The target is acylphosphatase from Halodesulfovibrio.

Target sequence: MARQRYIVTGKVQGVGFRYWTHHTAFSLGLHGWVRNLPDGSIELVADGDISTLQQFEEELWQGPIKGQVATVTPCDTNLREPLSGFSMH

Starting antibody Fv, numbered sequentially along each chain: VH: QVQLVQSGAEVKKPGSSVKVSCKASGGNFDDYDISWVRQAPGQGLEYLGYILPMFIIIRYNQKFKGRVTITADKSTSTAYMELSSLRSEDTAVYYCARSTEEDSPYNPLRYWGQGTMVTVSS VL: DVVMTQSPLSLPVTLGQPASISCRSSQSLLDSDGNNRLYWFQQRPGQSPRRLIYKGSNRDSGVPDRFSGSGSGTDFTLKISRVEAEDVGVYYCMQALNFPPTFGQGTKLEIK

All structures and binding outcomes here are computational predictions, and none has been measured.

Light-chain S32N is predicted to be neutral. In CDR-L1, S32 hydrogen-bonds to the backbone of target S84 through both its main chain and its side chain. Asparagine keeps these bonds, adds others to the backbone of target G32 and G85, and packs against L83 and S84. The extra contacts bring no clear gain, so the starting design stays.

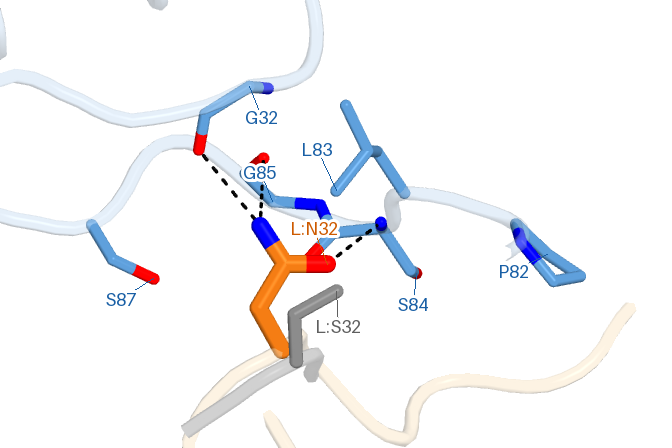
Light-chain S32N, with the old side chain gray, the new one orange, and target G32, P82, L83, S84, G85 and S87 blue. Each close-up shows one of several predicted models, with close polar atoms joined by dashes; the description keeps to bonds found in a majority of the models.

Heavy-chain L52Y ranks far lower than the starting design. This CDR-H2 leucine rests against target H23, and the mutant cannot be placed reliably. The tyrosine ring may be too large for the space, and L52 is kept.

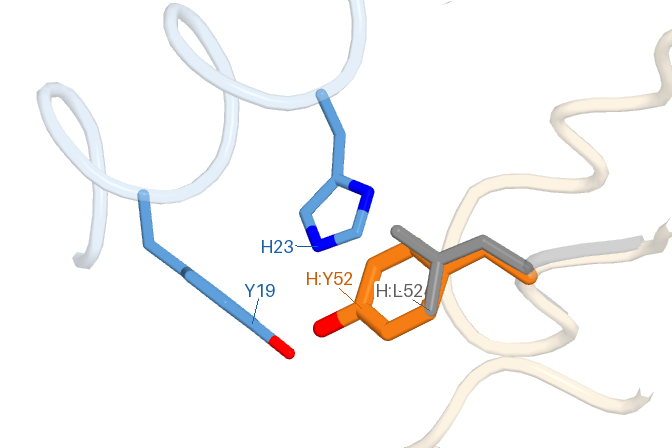
Heavy-chain L52Y laid onto the earlier pose, with target Y19 and H23.

Heavy-chain Y50F leaves predicted affinity about the same and is not carried forward. Y50, in CDR-H2, only grazes target H23, F26 and S27. Phenylalanine packs against H23 and S27, while heavy-chain D33 gains a hydrogen bond to target H23. The tyrosine hydroxyl appears dispensable in this design.

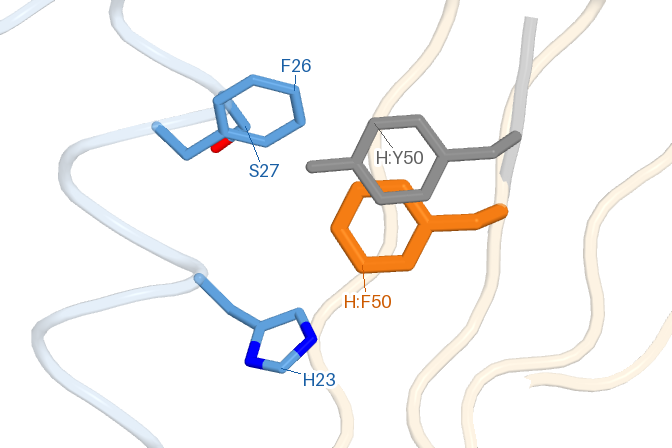
Heavy-chain Y50F beside target H23, F26 and S27.

Heavy-chain P105E is computed to be unfavorable. The CDR-H3 proline lies against target Y19, H22 and M88, a patch that plausibly suits a compact nonpolar ring more than a flexible, charged side chain. The mutant's own contacts are uncertain.

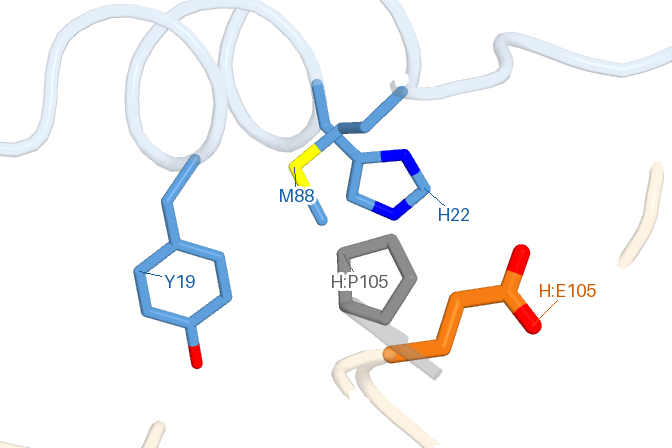
Heavy-chain P105E with target Y19, H22 and M88.

Heavy-chain P105Q + light-chain D33N is a far poorer predicted binder than the starting design. It replaces both that proline and the CDR-L1 aspartate that hydrogen-bonds to target S87. No dependable structure emerges, and the cost cannot be divided between the mutations.

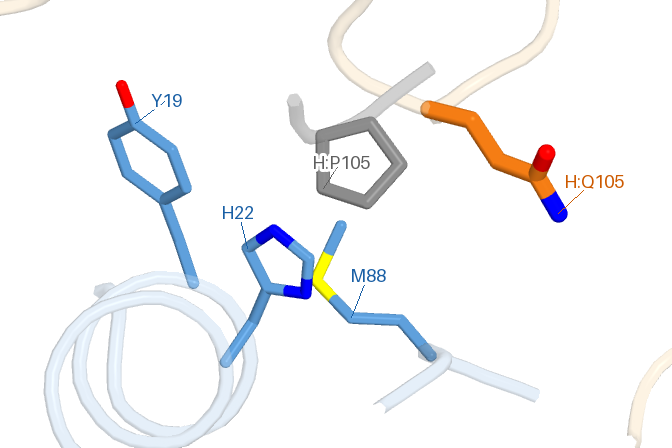
Heavy-chain P105Q near target Y19, H22 and M88.

Heavy-chain P105T is predicted to be strongly deleterious, and its binding geometry is unresolved. Threonine is small and uncharged, so length and charge cannot explain every result here. All three replacements remove proline's backbone constraint, which suggests that P105 helps shape the loop. It stays.

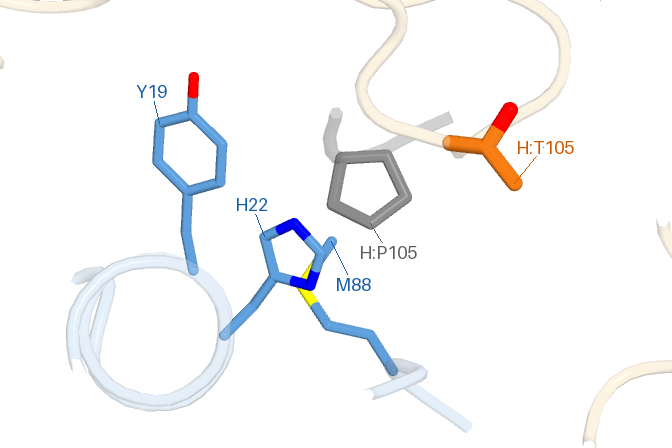
Heavy-chain P105T alongside target Y19, H22 and M88.

With heavy-chain F55L + R59L, predicted affinity is lower. In CDR-H2, F55 contacts target Y19, W20 and P64, and R59 leans on target S27. Losing the aromatic ring or the long polar side chain could be responsible, but the mutant gives no trustworthy pose. Both original residues remain.

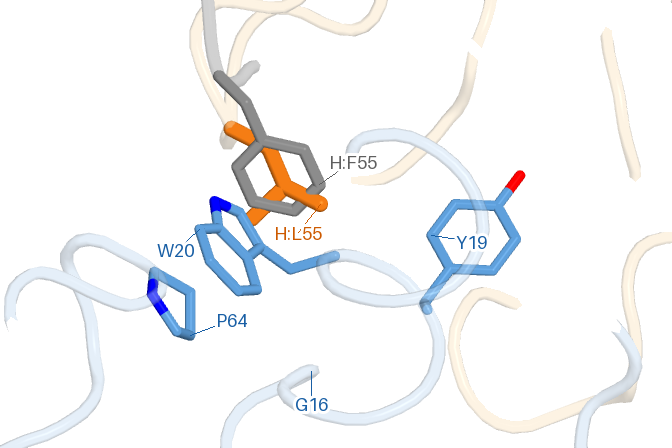
Heavy-chain F55L with target G16, Y19, W20 and P64.

Heavy-chain D103Y ranks higher and becomes the best design so far. The CDR-H3 aspartate has no consistent partner, whereas tyrosine packs against target Y19 and hydrogen-bonds through its backbone to target H23. Putting an aromatic ring against this helix apparently outweighs the lost packing between heavy-chain Y106 and target H23.

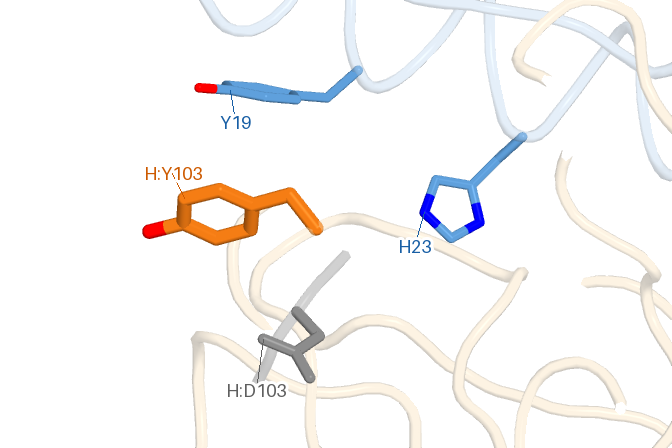
Heavy-chain D103Y with target Y19 and H23, the old binder laid onto the new pose.

Light-chain D31S ranks level with the best design so far. D31, in CDR-L1, only brushes target S84 and G85. Serine hydrogen-bonds to the S84 backbone, but light-chain D33 loses its bond to target S87. The exchange may simply cancel out, and the mutation is dropped.

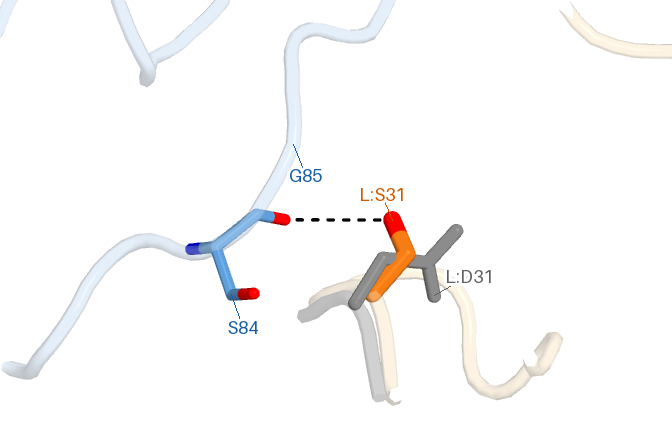
Light-chain D31S beside target S84 and G85.

Heavy-chain S104L + light-chain P101L is computed to be favorable, and both mutations join D103Y. In CDR-H3, S104 scarcely reaches target H22 and H23, while leucine packs against Y19 and H22. Heavy-chain Y106 also gains a hydrogen bond to target H22. In CDR-L3, position 101 contacts target F26 with either residue. Added nonpolar contact with the helix is a likely reason, though neither mutation is tested alone.

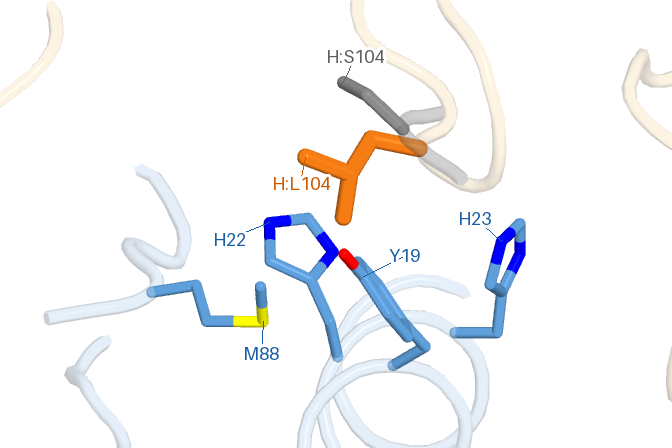
Heavy-chain S104L with target Y19, H22, H23 and M88.

Heavy-chain L52I is a poorer predicted binder than the best design so far. Isoleucine keeps the contact with target H23 and adds Y19, while heavy-chain M54 gains target K66 and heavy-chain F55 gains target W20 and P64. However, heavy-chain R59 and Y103 lose their hydrogen bonds to target T24 and H23, and heavy-chain L104 leaves target Y19. Branching near the backbone may unsettle the surrounding fit, so leucine stays.

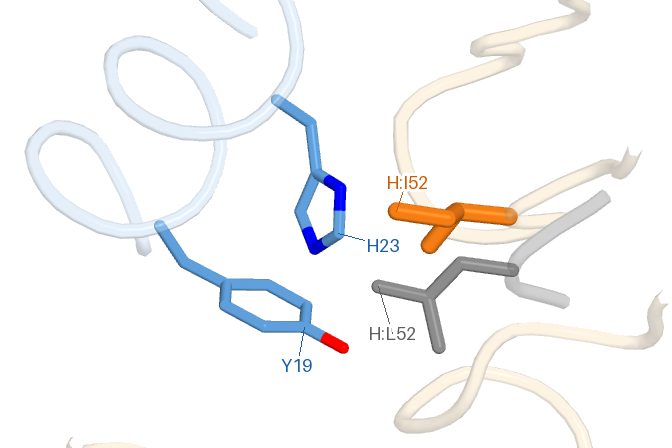
Heavy-chain L52I next to target Y19 and H23.

Light-chain D33P is predicted to be neutral and is not adopted. Proline gives up the hydrogen bond to target S87 and only skims that residue, while heavy-chain L104 picks up target M88. The bond seems either to matter little or to be offset by this packing.

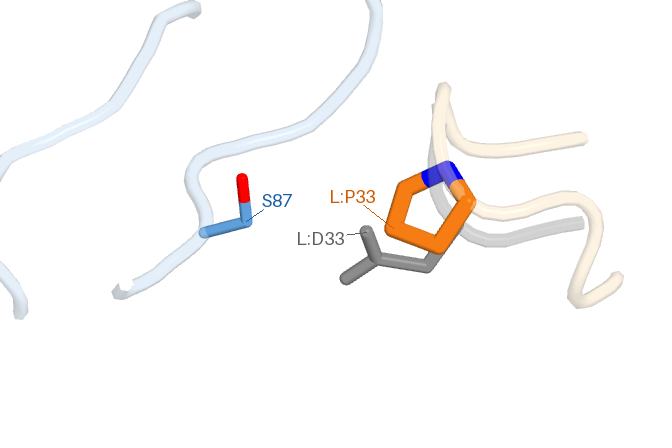
Light-chain D33P with target S87.

Heavy-chain Y103G + Y106W ranks lower. Glycine gives up most of the contact with target Y19 and the backbone bond to H23. Tryptophan covers target H22, H23 and F26 but lacks the tyrosine's hydrogen bonds to H22 and the F86 backbone. Heavy-chain L104 gains target M88, while heavy-chain P105 loses target F26. Either mutation could account for the drop, and both tyrosines are retained.

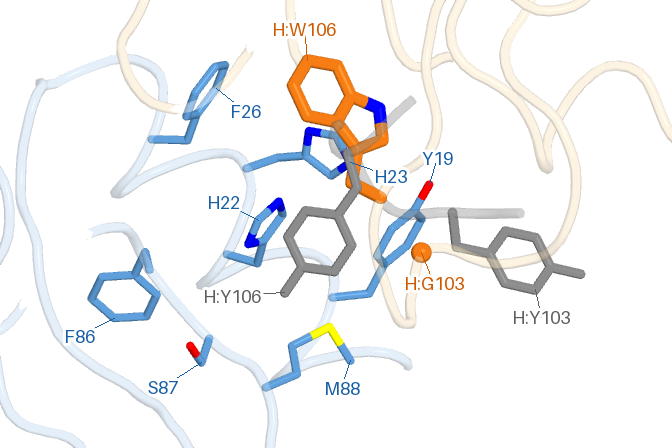
Heavy-chain Y103G + Y106W with target Y19, H22, H23, F26 and F86 to M88.

Predicted affinity is lower for heavy-chain I57L + P105R, which is set aside. I57, in CDR-H2, spans target W20 and H23, but leucine reaches only H23. P105 by now sits against target H22, H23 and F26, whereas arginine merely grazes Y19. The pose shifts: heavy-chain L52, M54 and F55 gain packing on target Y19 or W20, but heavy-chain Y103 loses its contacts and R59 its bond to target T24. This fits a structural role for proline without isolating it.

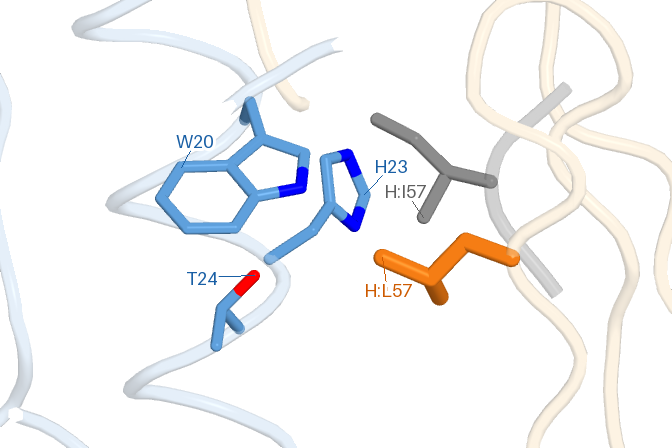
Heavy-chain I57L beside target W20, H23 and T24.

Heavy-chain I57V + light-chain F99N is predicted to be deleterious. Valine holds target H23 but falls short of W20. In CDR-L3, asparagine still contacts target F26 and S27 and adds a main-chain bond with F26, and light-chain N98 reaches target G29. Elsewhere, heavy-chain R59 and light-chain D33 lose their bonds to target S27 and S87, and heavy-chain P105 leaves target H22. Reduced hydrophobic surface at either site may be the cause. Neither mutation is kept.

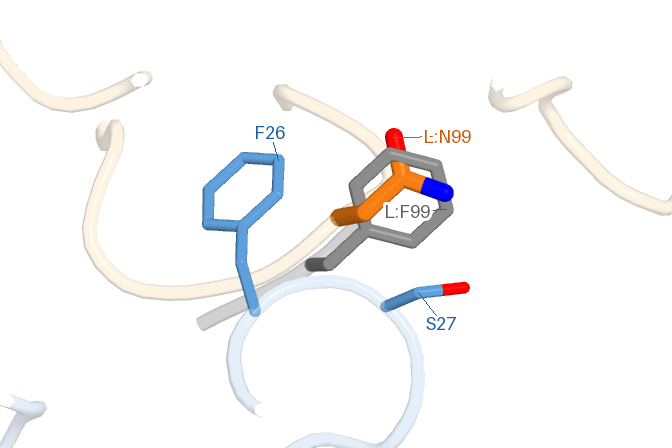
Light-chain F99N with target F26 and S27.

Light-chain D31H is a better predicted binder and is carried forward. Where aspartate has only glancing contact, histidine lies against target G85 and hydrogen-bonds to the F86 backbone. Light-chain D33 loses its bond to target S87, as with D31S. Since serine also gains a backbone bond yet is neutral, the benefit probably comes from the ring's packing or its reach to F86.

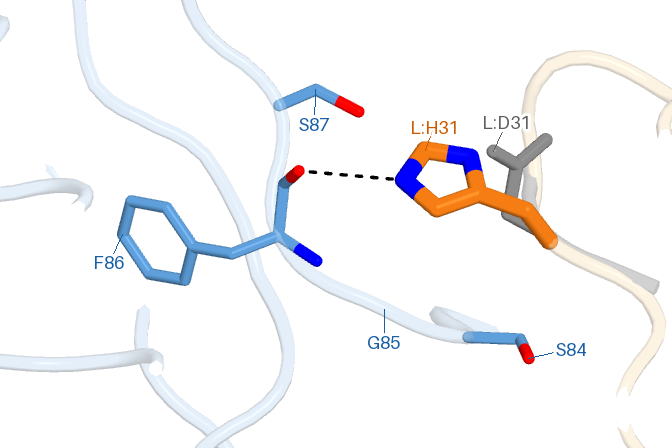
Light-chain D31H alongside target S84, G85, F86 and S87.

Light-chain F99T is computed to be unfavorable against the best design so far. Like asparagine, threonine maintains contact with target F26 and S27 and adds a main-chain bond with F26, but here light-chain L101 loses its packing on target F26. The bond apparently cannot make up for the large aromatic ring, so F99 stays.

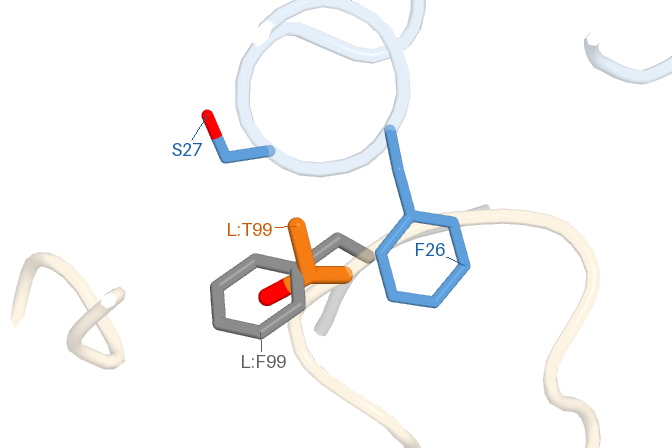
Light-chain F99T near target F26 and S27.

The best design overall carries heavy-chain D103Y + S104L and light-chain D31H + P101L, and its predicted affinity is far higher than that of the starting design.

Final sequence: VH: QVQLVQSGAEVKKPGSSVKVSCKASGGNFDDYDISWVRQAPGQGLEYLGYILPMFIIIRYNQKFKGRVTITADKSTSTAYMELSSLRSEDTAVYYCARSTEEYLPYNPLRYWGQGTMVTVSS VL: DVVMTQSPLSLPVTLGQPASISCRSSQSLLHSDGNNRLYWFQQRPGQSPRRLIYKGSNRDSGVPDRFSGSGSGTDFTLKISRVEAEDVGVYYCMQALNFPLTFGQGTKLEIK

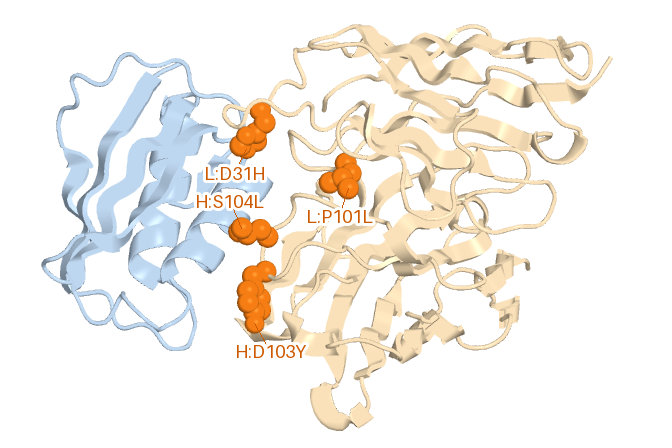
The final complex, with the target pale blue, the binder pale orange and the side chains that differ from the start as orange spheres.

The predictions favor a binder that covers the target helix from Y19 to S27 with aromatic and nonpolar side chains. In the heavy chain, that means tyrosine at 103, proline at 105 and leucine at 52, and in the light chain, phenylalanine at 99 against target F26. Leucines at heavy-chain 104 and light-chain 101 are favored as a pair. Heavy-chain F55 and I57 add packing, and R59 and Y106 add hydrogen bonds, though these four are tested only in double mutants.

Along the target loop from S84 to F86, the modelled interface relies largely on hydrogen bonds to the backbone. Histidine is preferred at light-chain 31, where it also packs, while light-chain 32 and 33 tolerate asparagine and proline, respectively.

The predictions argue against replacing heavy-chain P105, placing tyrosine or isoleucine at heavy-chain 52, or putting a small polar residue at light-chain 99. Extra contacts alone do not ensure higher predicted affinity, particularly when existing ones on the helix are lost.